Designing a minibinder against DNA polymerase III subunit chi

This site on the chi subunit of DNA polymerase III from Acidobacteriota mixes nonpolar side chains with charges of both signs. A binder has to cover the greasy parts while giving nearby polar groups suitable partners. Every structure and effect on binding described here is computed, not measured.

Target sequence: MARLELHPLPGAKRAAEVADLAARLHGERRRVVIWVSDEGRARILDDFLWTSDKLAFLPHAVWAEGVDVADEPVVLVSRPANPNRADVLLVGDGLPPLDWAASFAEVHDLVAPGEAGEERRAHWQQLTSSGADAEPTR

Starting binder, 79 residues: MSLEKMSLEEQLEELERIRDELEERLEAVPGPNSLEDYLEGKGEDFDEDTIRKITLFIQIAFVNKMIYKVRKKIRRNSQ

Here is the predicted structure of the unmutated complex.
Amino acid sequence: MARLELHPLPGAKRAAEVADLAARLHGERRRVVIWVSDEGRARILDDFLWTSDKLAFLPHAVWAEGVDVADEPVVLVSRPANPNRADVLLVGDGLPPLDWAASFAEVHDLVAPGEAGEERRAHWQQLTSSGADAEPTR
Amino acid sequence: MSLEKMSLEEQLEELERIRDELEERLEAVPGPNSLEDYLEGKGEDFDEDTIRKITLFIQIAFVNKMIYKVRKKIRRNSQ
């Protein structure tokens, strides 16, 4: 059963806000999977995370088949997988499959104003419509 | 001097020095200081300053990955 946290994204700096959320969750001792829409976007986000802010240096790894990341607190995935046994899903880019997202205890996404944010809200609304799960946070 | 001839603590200090130098170089090149801003450009018509910035970001990312690995080894050895 997933608790849904929708965070405002007031500007265009999505990667920076993802990094801030991931660092906060890691500081709270949470294990995190970050969803990225494809392998190329995952590599780009990975490089960004290693260069974002040295005071917020965040341990993390990119997962692919055959890569052992079980001990990593934050793992980037571009396919539905939970290779580090995370209880938190953070949406880095794109929109993850709903059934897979629902398997996490918490789901965090960033929602911009306007049409892009409406698409994301509509995606998550399908989760509420399809199940009897606890109400998502708006 | 090769990093592999140094102690882990000496390696960490040298890697942190290299990272700080690379970050100073990054700030000295004109343009945005976030890799995210360059990803929207799609890489078509990068001028020399943009190419230099991206190259520095990649080098900093590599050095930070090395720092992470060395810190893990130090932590493991202290347990």
């Amino acid at each position: 059963m997933a608790r849904l946290e929708l965070h405002p994204l007031p500007g265009a700096k999505r990667a920076a806000e993802v990094a801030d959320l991931a660092a906060r969750l890691h500081g709270e001792r949470r294990r995190v999977v970050i969803w990225v829409s494809d392998e190329g976007r995952a590599r780009i986000l990975d490089d960004f995370l290693w260069t974002s802010d040295k005071l917020a240096f965040l341990p993390h790894a990119v997962w692919a088949e055959g890569v052992d990341v079980a001990d990593e607190p934050v793992v980037l995935v571009s396919r539905p997988a939970n290779p580090n046994r995370a209880d938190v899903l953070l949406v880095g880019d794109g929109l993850p499959p709903l059934d897979w997202a629902a398997s996490f205890a918490e789901v965090h996404d960033l929602v911009a104003p306007g049409e892009a944010g409406e698409e994301r809200r509509a995606h998550w609304q399908q989760l509420t419509s399809s199940g009897a799960d606890a109400e998502p946070t708006r | 001097m090769s990093l592999e001839k140094m102690s882990l603590e000496e390696q960490l200090e040298e890697l942190e020095r290299i990272r700080d130098e690379l970050e100073e170089r990054l700030e000295a090149v004109p343009g945005p200081n976030s890799l995210e801003d360059y990803l929207e450009g799609k890489g078509e018509d990068f001028d020399e300053d943009t190419i230099r910035k991206i190259t520095l970001f990649i080098q900093i990312a590599f050095v930070n990955k090395m720092i992470y690995k060395v810190r893990k080894k130090i932590r493991r050895n202290s347990q």

Initially, the binder's second helix and the loop before it face the target's Lys13, Arg14, Ala15, Ile44 and Phe48. Its third helix runs past the target's Asp46, Asp47, Trp50, Thr51, Pro59 and Glu72.

1. S34W replaces a loop serine that only grazes the target's Phe48. With this mutation, the modelled binder appears to hold the target about as tightly. Trp34 finds no lasting partner and other contacts reshuffle, so the large ring seems to add little. The starting design stays.

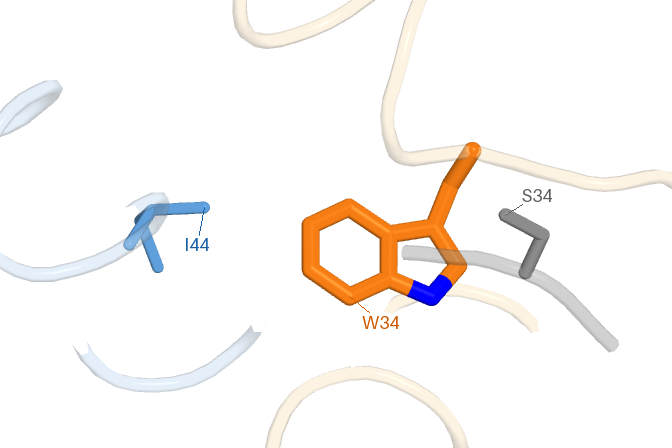
S34W near the target's Ile44, with the old binder laid onto the new pose, the old side chain gray, the new one orange and target residues blue. Dashes in these pictures mark polar contacts in a single prediction; the text goes by what most predictions agree on, which may be fewer bonds.

2. L35K changes a loop leucine resting against the target's Asp47 and Phe48. The mutant is predicted to bind about as strongly as the starting design, which is retained. Lys35 still touches Phe48 and hydrogen-bonds to the target's Thr51. Its long carbon stem probably stands in for leucine.

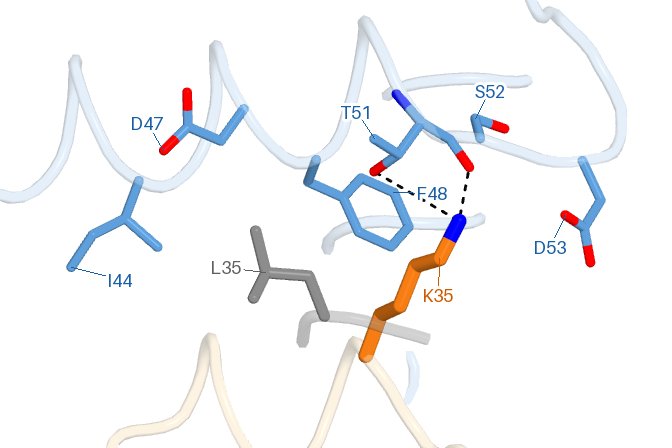
L35K with the target's Asp47, Phe48 and Thr51.

3. L39V shortens a second-helix leucine that touches the target's Ile44. The predicted complex is tighter, and this becomes the best design so far. Val39 meets the target's Ala15, Ile44 and Phe48, and its backbone hydrogen-bonds to the target's Arg41. The binder's Glu36 gives up hydrogen bonds to the target backbone but forms a salt bridge with Lys13, while Glu40 bonds to the backbone of the target's Arg14. A smaller side chain may let the helix settle more snugly.

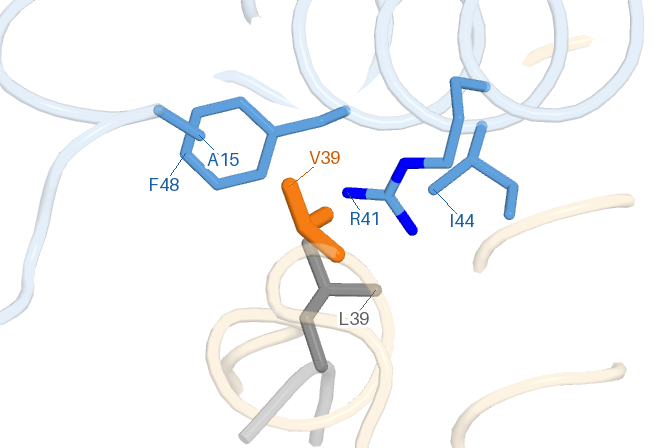
L39V with the target's Ala15, Arg41, Ile44 and Phe48, the old binder laid onto the new pose.

4. E48D shortens a third-helix glutamate with no persistent target contact. The mutant is expected to stick about as well as the best design so far and is not kept. Asp48 also stays clear of the target, and the charge is unchanged.

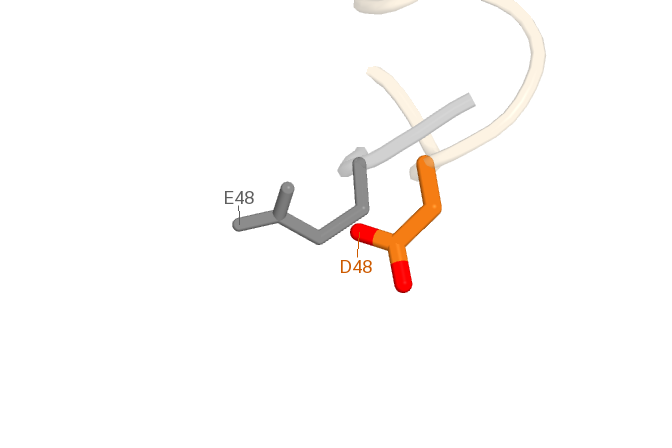
E48D, with no target residue close enough to draw.

5. T50S removes a methyl group from another third-helix residue lacking a target partner. In silico, this should leave affinity about the same, so Thr50 stays. Ser50 makes no steady contact either. Elsewhere, the binder's Glu36 trades its salt bridge for bonds to the target backbone, and some second-helix packing is lost, apparently at little net cost.

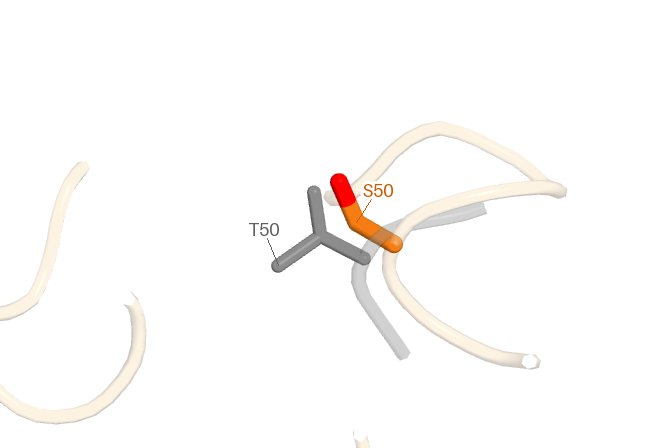
T50S, with no target residue near enough to show.

6. E36K reverses the charge of the second-helix glutamate paired with the target's Lys13. With it, predicted binding is far weaker, and the mutation is dropped. No reliable bound arrangement emerges, so new contacts cannot be read. Repulsion between the two lysines is a likely cause.

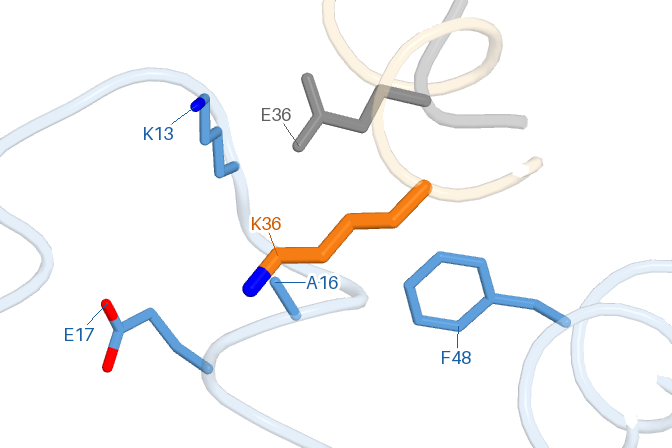
E36K laid onto the earlier design's pose, with the target's Lys13, Ala16, Glu17 and Phe48.

7. F57I replaces a third-helix ring lying against the target's Thr51. The modelled mutant seems to bind less strongly than the best design so far and is set aside. Ile57 still touches Thr51, and the shifts elsewhere match those of T50S, so the contacts do not explain the loss. Isoleucine's branch next to the backbone may fit awkwardly.

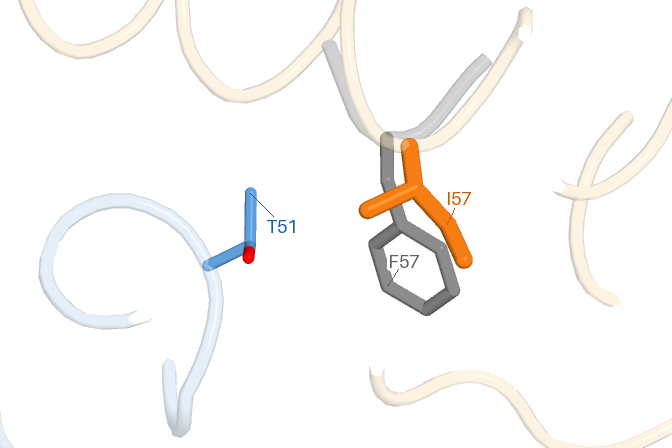
F57I beside the target's Thr51.

8. E40D shortens a second-helix glutamate that hydrogen-bonds to the backbone of the target's Arg14 and Ala15. The complex is computed to be about as tight, and Glu40 stays. Asp40 keeps both bonds and also leans on Arg14, suggesting that either acid can reach this backbone.

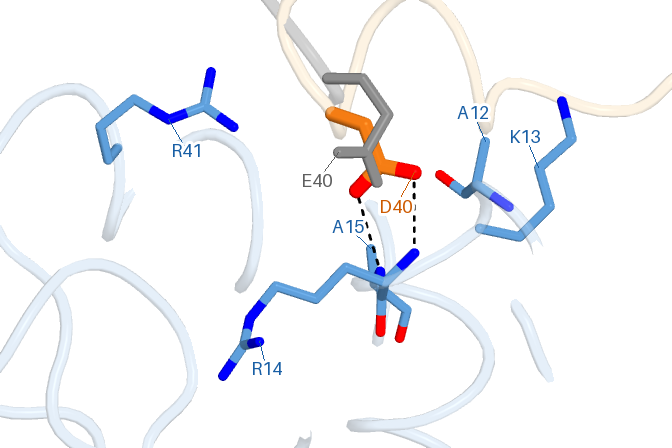
E40D with the target's Lys13, Arg14 and Ala15.

9. N33D puts a negative charge on a loop residue with no stable target contact. The mutant is predicted to stick far better and, with L39V, becomes the best design so far. Asp33 has no steady partner either. The binder's Leu35 regains the target's Asp47 and Val39 reaches the target's Leu45, while Glu36 loses its salt bridge. These changes hardly explain so large a gain. Aspartate might steady the loop or attract the target's basic residues from a distance.

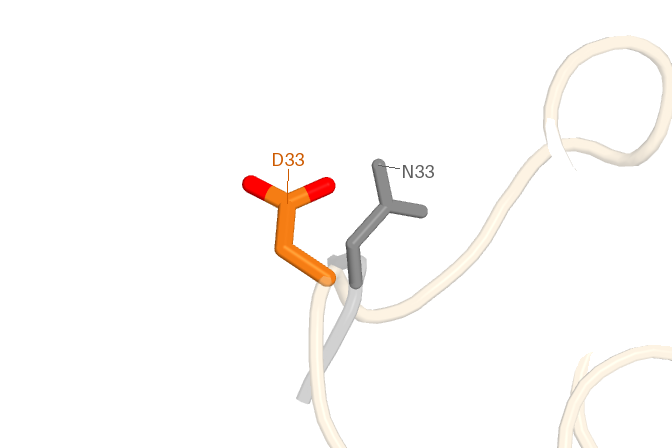
N33D, with no target residue within drawing range.

10. F57Y adds a hydroxyl to the binder ring that touches the target's Thr51. In silico, affinity should hardly change, and Phe57 is retained. Tyr57 makes the same contact, and its hydroxyl finds no evident partner.

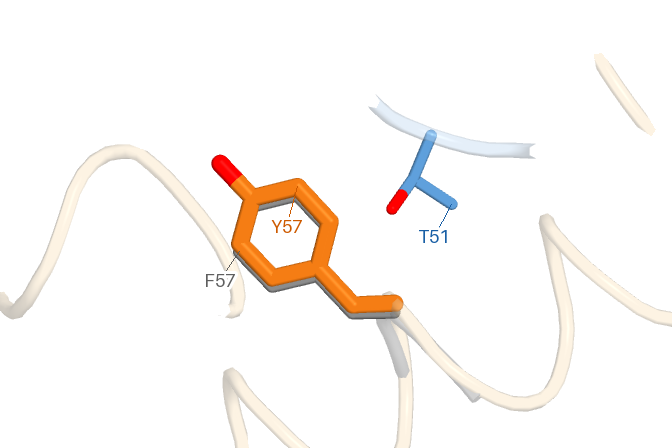
F57Y next to the target's Thr51.

11. L35S puts a small polar residue in place of the loop leucine covering the target's Asp47 and Phe48. With this mutation, the modelled binder appears to hold far less tightly, so Leu35 stays. Ser35 loses both contacts, although the binder's Phe57 picks them up. The binder's Val39 also leaves the target's Leu45, and Arg76 loses a salt bridge to the target's Asp71. Since lysine was tolerated earlier, position 35 probably needs enough carbon chain to reach Phe48.

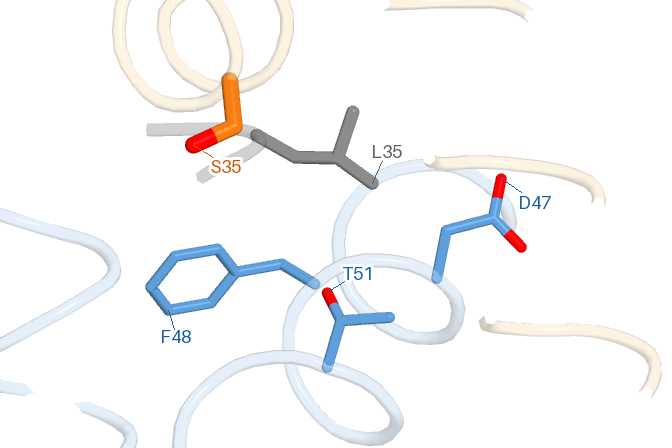
L35S with the target's Asp47, Phe48 and Thr51.

12. E36V removes the charge from the glutamate that now simply rests against the target's Lys13. The mutant is predicted to bind less strongly than the best design so far and is discarded. Val36 keeps that contact, which suggests that negative charge helps even without a steady salt bridge. Valine's weaker preference for helices could also contribute.

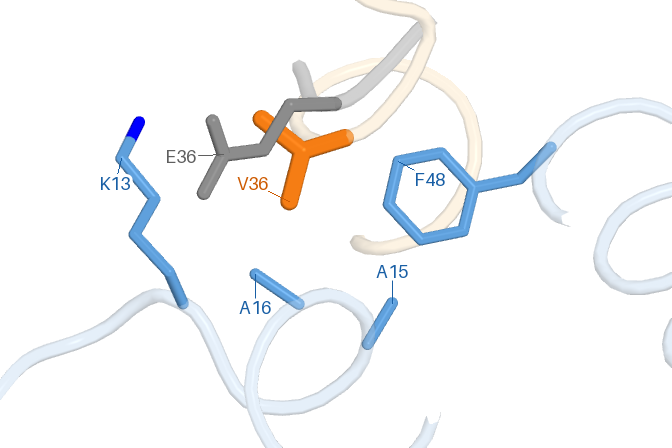
E36V with the target's Lys13, Ala15, Ala16 and Phe48.

13. I60V trims a third-helix isoleucine touching the target's Thr51. The modelled complex is about as tight as before, and the mutation is not adopted. Val60 still reaches Thr51, so the extra carbon seems dispensable.

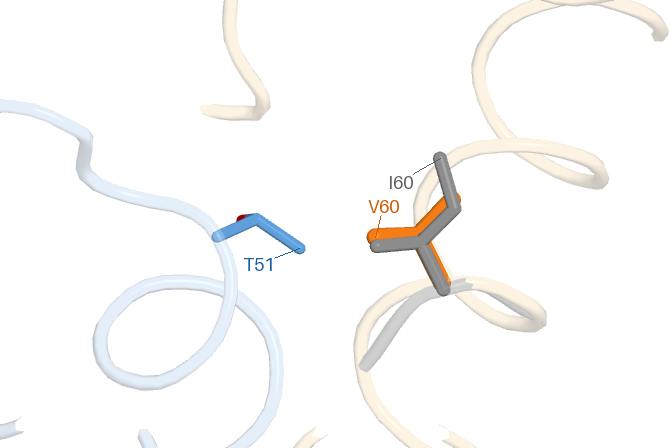
I60V beside the target's Thr51.

14. I60T introduces a hydroxyl at that same contact with the target's Thr51. This mutant is expected to stick about as well as the best design so far, which keeps Ile60. Thr60 preserves the contact, suggesting that a modest branched side chain suffices, even a polar one.

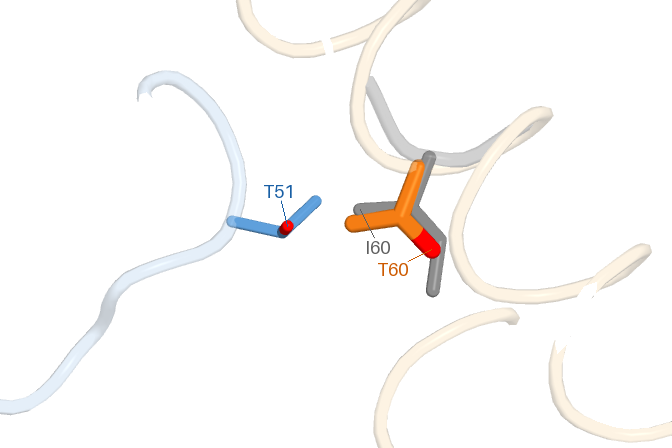
I60T against the target's Thr51.

15. Y68W enlarges a third-helix tyrosine that touches the target's Trp50, Pro59 and Glu72 and hydrogen-bonds to the last. In silico, this should lower affinity, so Tyr68 stays. Trp68 keeps Trp50 and Pro59 but loses Glu72, and the binder's Lys72 loses its salt bridge to the target's Asp71. Tryptophan seems to supply the ring without replacing tyrosine's well-placed hydroxyl.

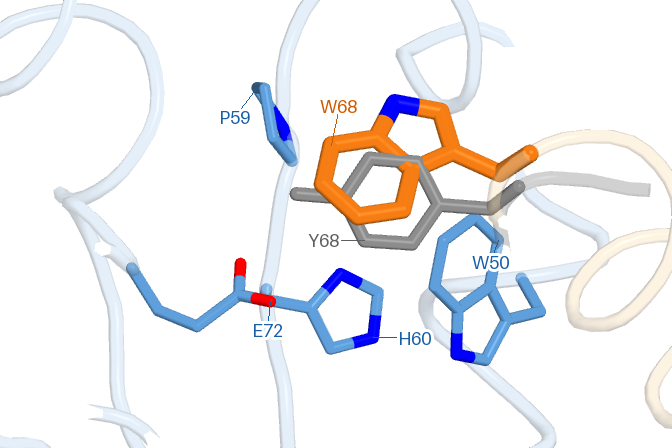
Y68W with the target's Trp50, Pro59, His60 and Glu72.

16. F57L swaps the binder ring on the target's Thr51 for an aliphatic side chain. With it, predicted binding is about as tight, and Phe57 remains. Leu57 holds the same contact, so aromaticity appears unnecessary. Leucine, phenylalanine and tyrosine all branch farther out than isoleucine, which may matter, although isoleucine was tried before N33D was added.

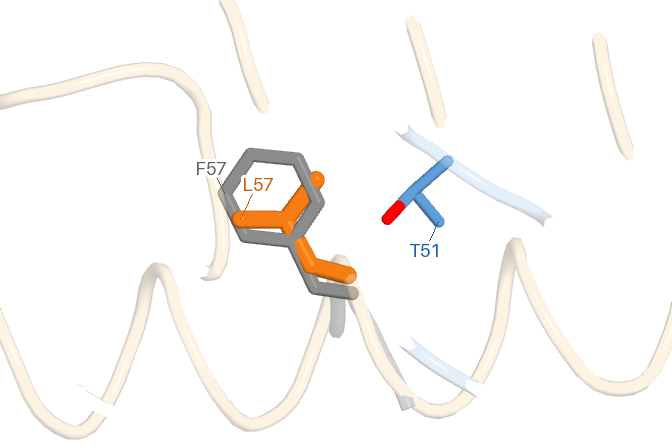
F57L alongside the target's Thr51.

17. Y68K puts a flexible, positive side chain in place of the tyrosine spanning the target's Trp50, Pro59 and Glu72. The mutant is predicted to bind far less strongly and is dropped. Its position on the target is too uncertain to assign contacts. Lysine could in principle pair with Glu72, but that apparently cannot compensate for losing the ring.

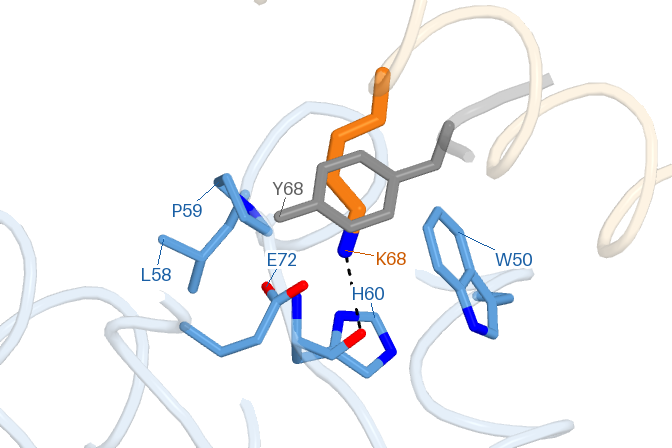
Y68K with the target's Trp50, Pro59, His60 and Glu72.

18. E36R places arginine where the binder's glutamate meets the target's Lys13. The computed complex is far weaker than that of the best design so far, and Glu36 stays. Arg36 touches the target's Ala16 and Phe48 but brings positive charge close to Lys13. The binder's Leu35 loses the target's Asp47, and Val39 loses the target's Ala15 and Ile44. Repulsion probably disturbs the neighbouring packing, consistent with valine costing less here than either basic residue.

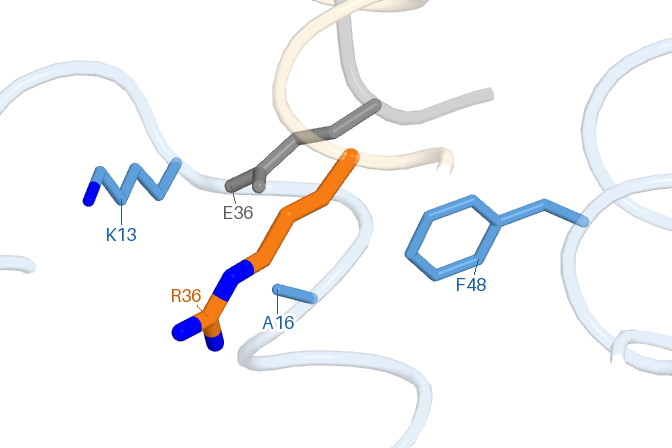
E36R with the target's Lys13, Ala16 and Phe48.

The best design overall carries L39V and N33D. It is predicted to bind far better than the start, with a confidently modelled interface.

Final sequence: MSLEKMSLEEQLEELERIRDELEERLEAVPGPDSLEDYVEGKGEDFDEDTIRKITLFIQIAFVNKMIYKVRKKIRRNSQ

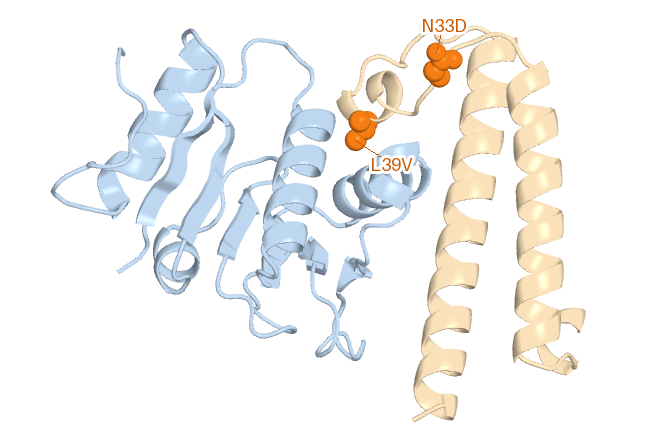
The final complex, with the target pale blue, the binder pale orange and the side chains that differ from the start as orange spheres.

The predictions favor a binder that covers the target's nonpolar patch while respecting the charge beside it. Compact Val39 suits the target's Ala15, Ile44, Leu45 and Phe48, and binder position 35 needs the reach of leucine or lysine, which serine lacks. Glutamate is preferred at 36, near the target's Lys13, and positive charge there should be avoided. Either acid at 40 can bond to the target backbone. Aspartate at 33 is strongly favored, for reasons that remain uncertain.

On the third helix, the predictions favor Tyr68, whose ring meets the target's Trp50 and Pro59 while its hydroxyl can reach Glu72. Tryptophan and especially lysine are poorer substitutes. The contact with the target's Thr51 is more forgiving: binder position 57 accepts phenylalanine, tyrosine or leucine, though isoleucine is disfavored, and 60 accepts isoleucine, valine or threonine. The binder's Asn64 bonds to the backbone of the target's Trp50, and Lys65, Lys72 and Arg76 pair with the target's Asp46, Asp71 and Glu72, although none of these binder positions was varied.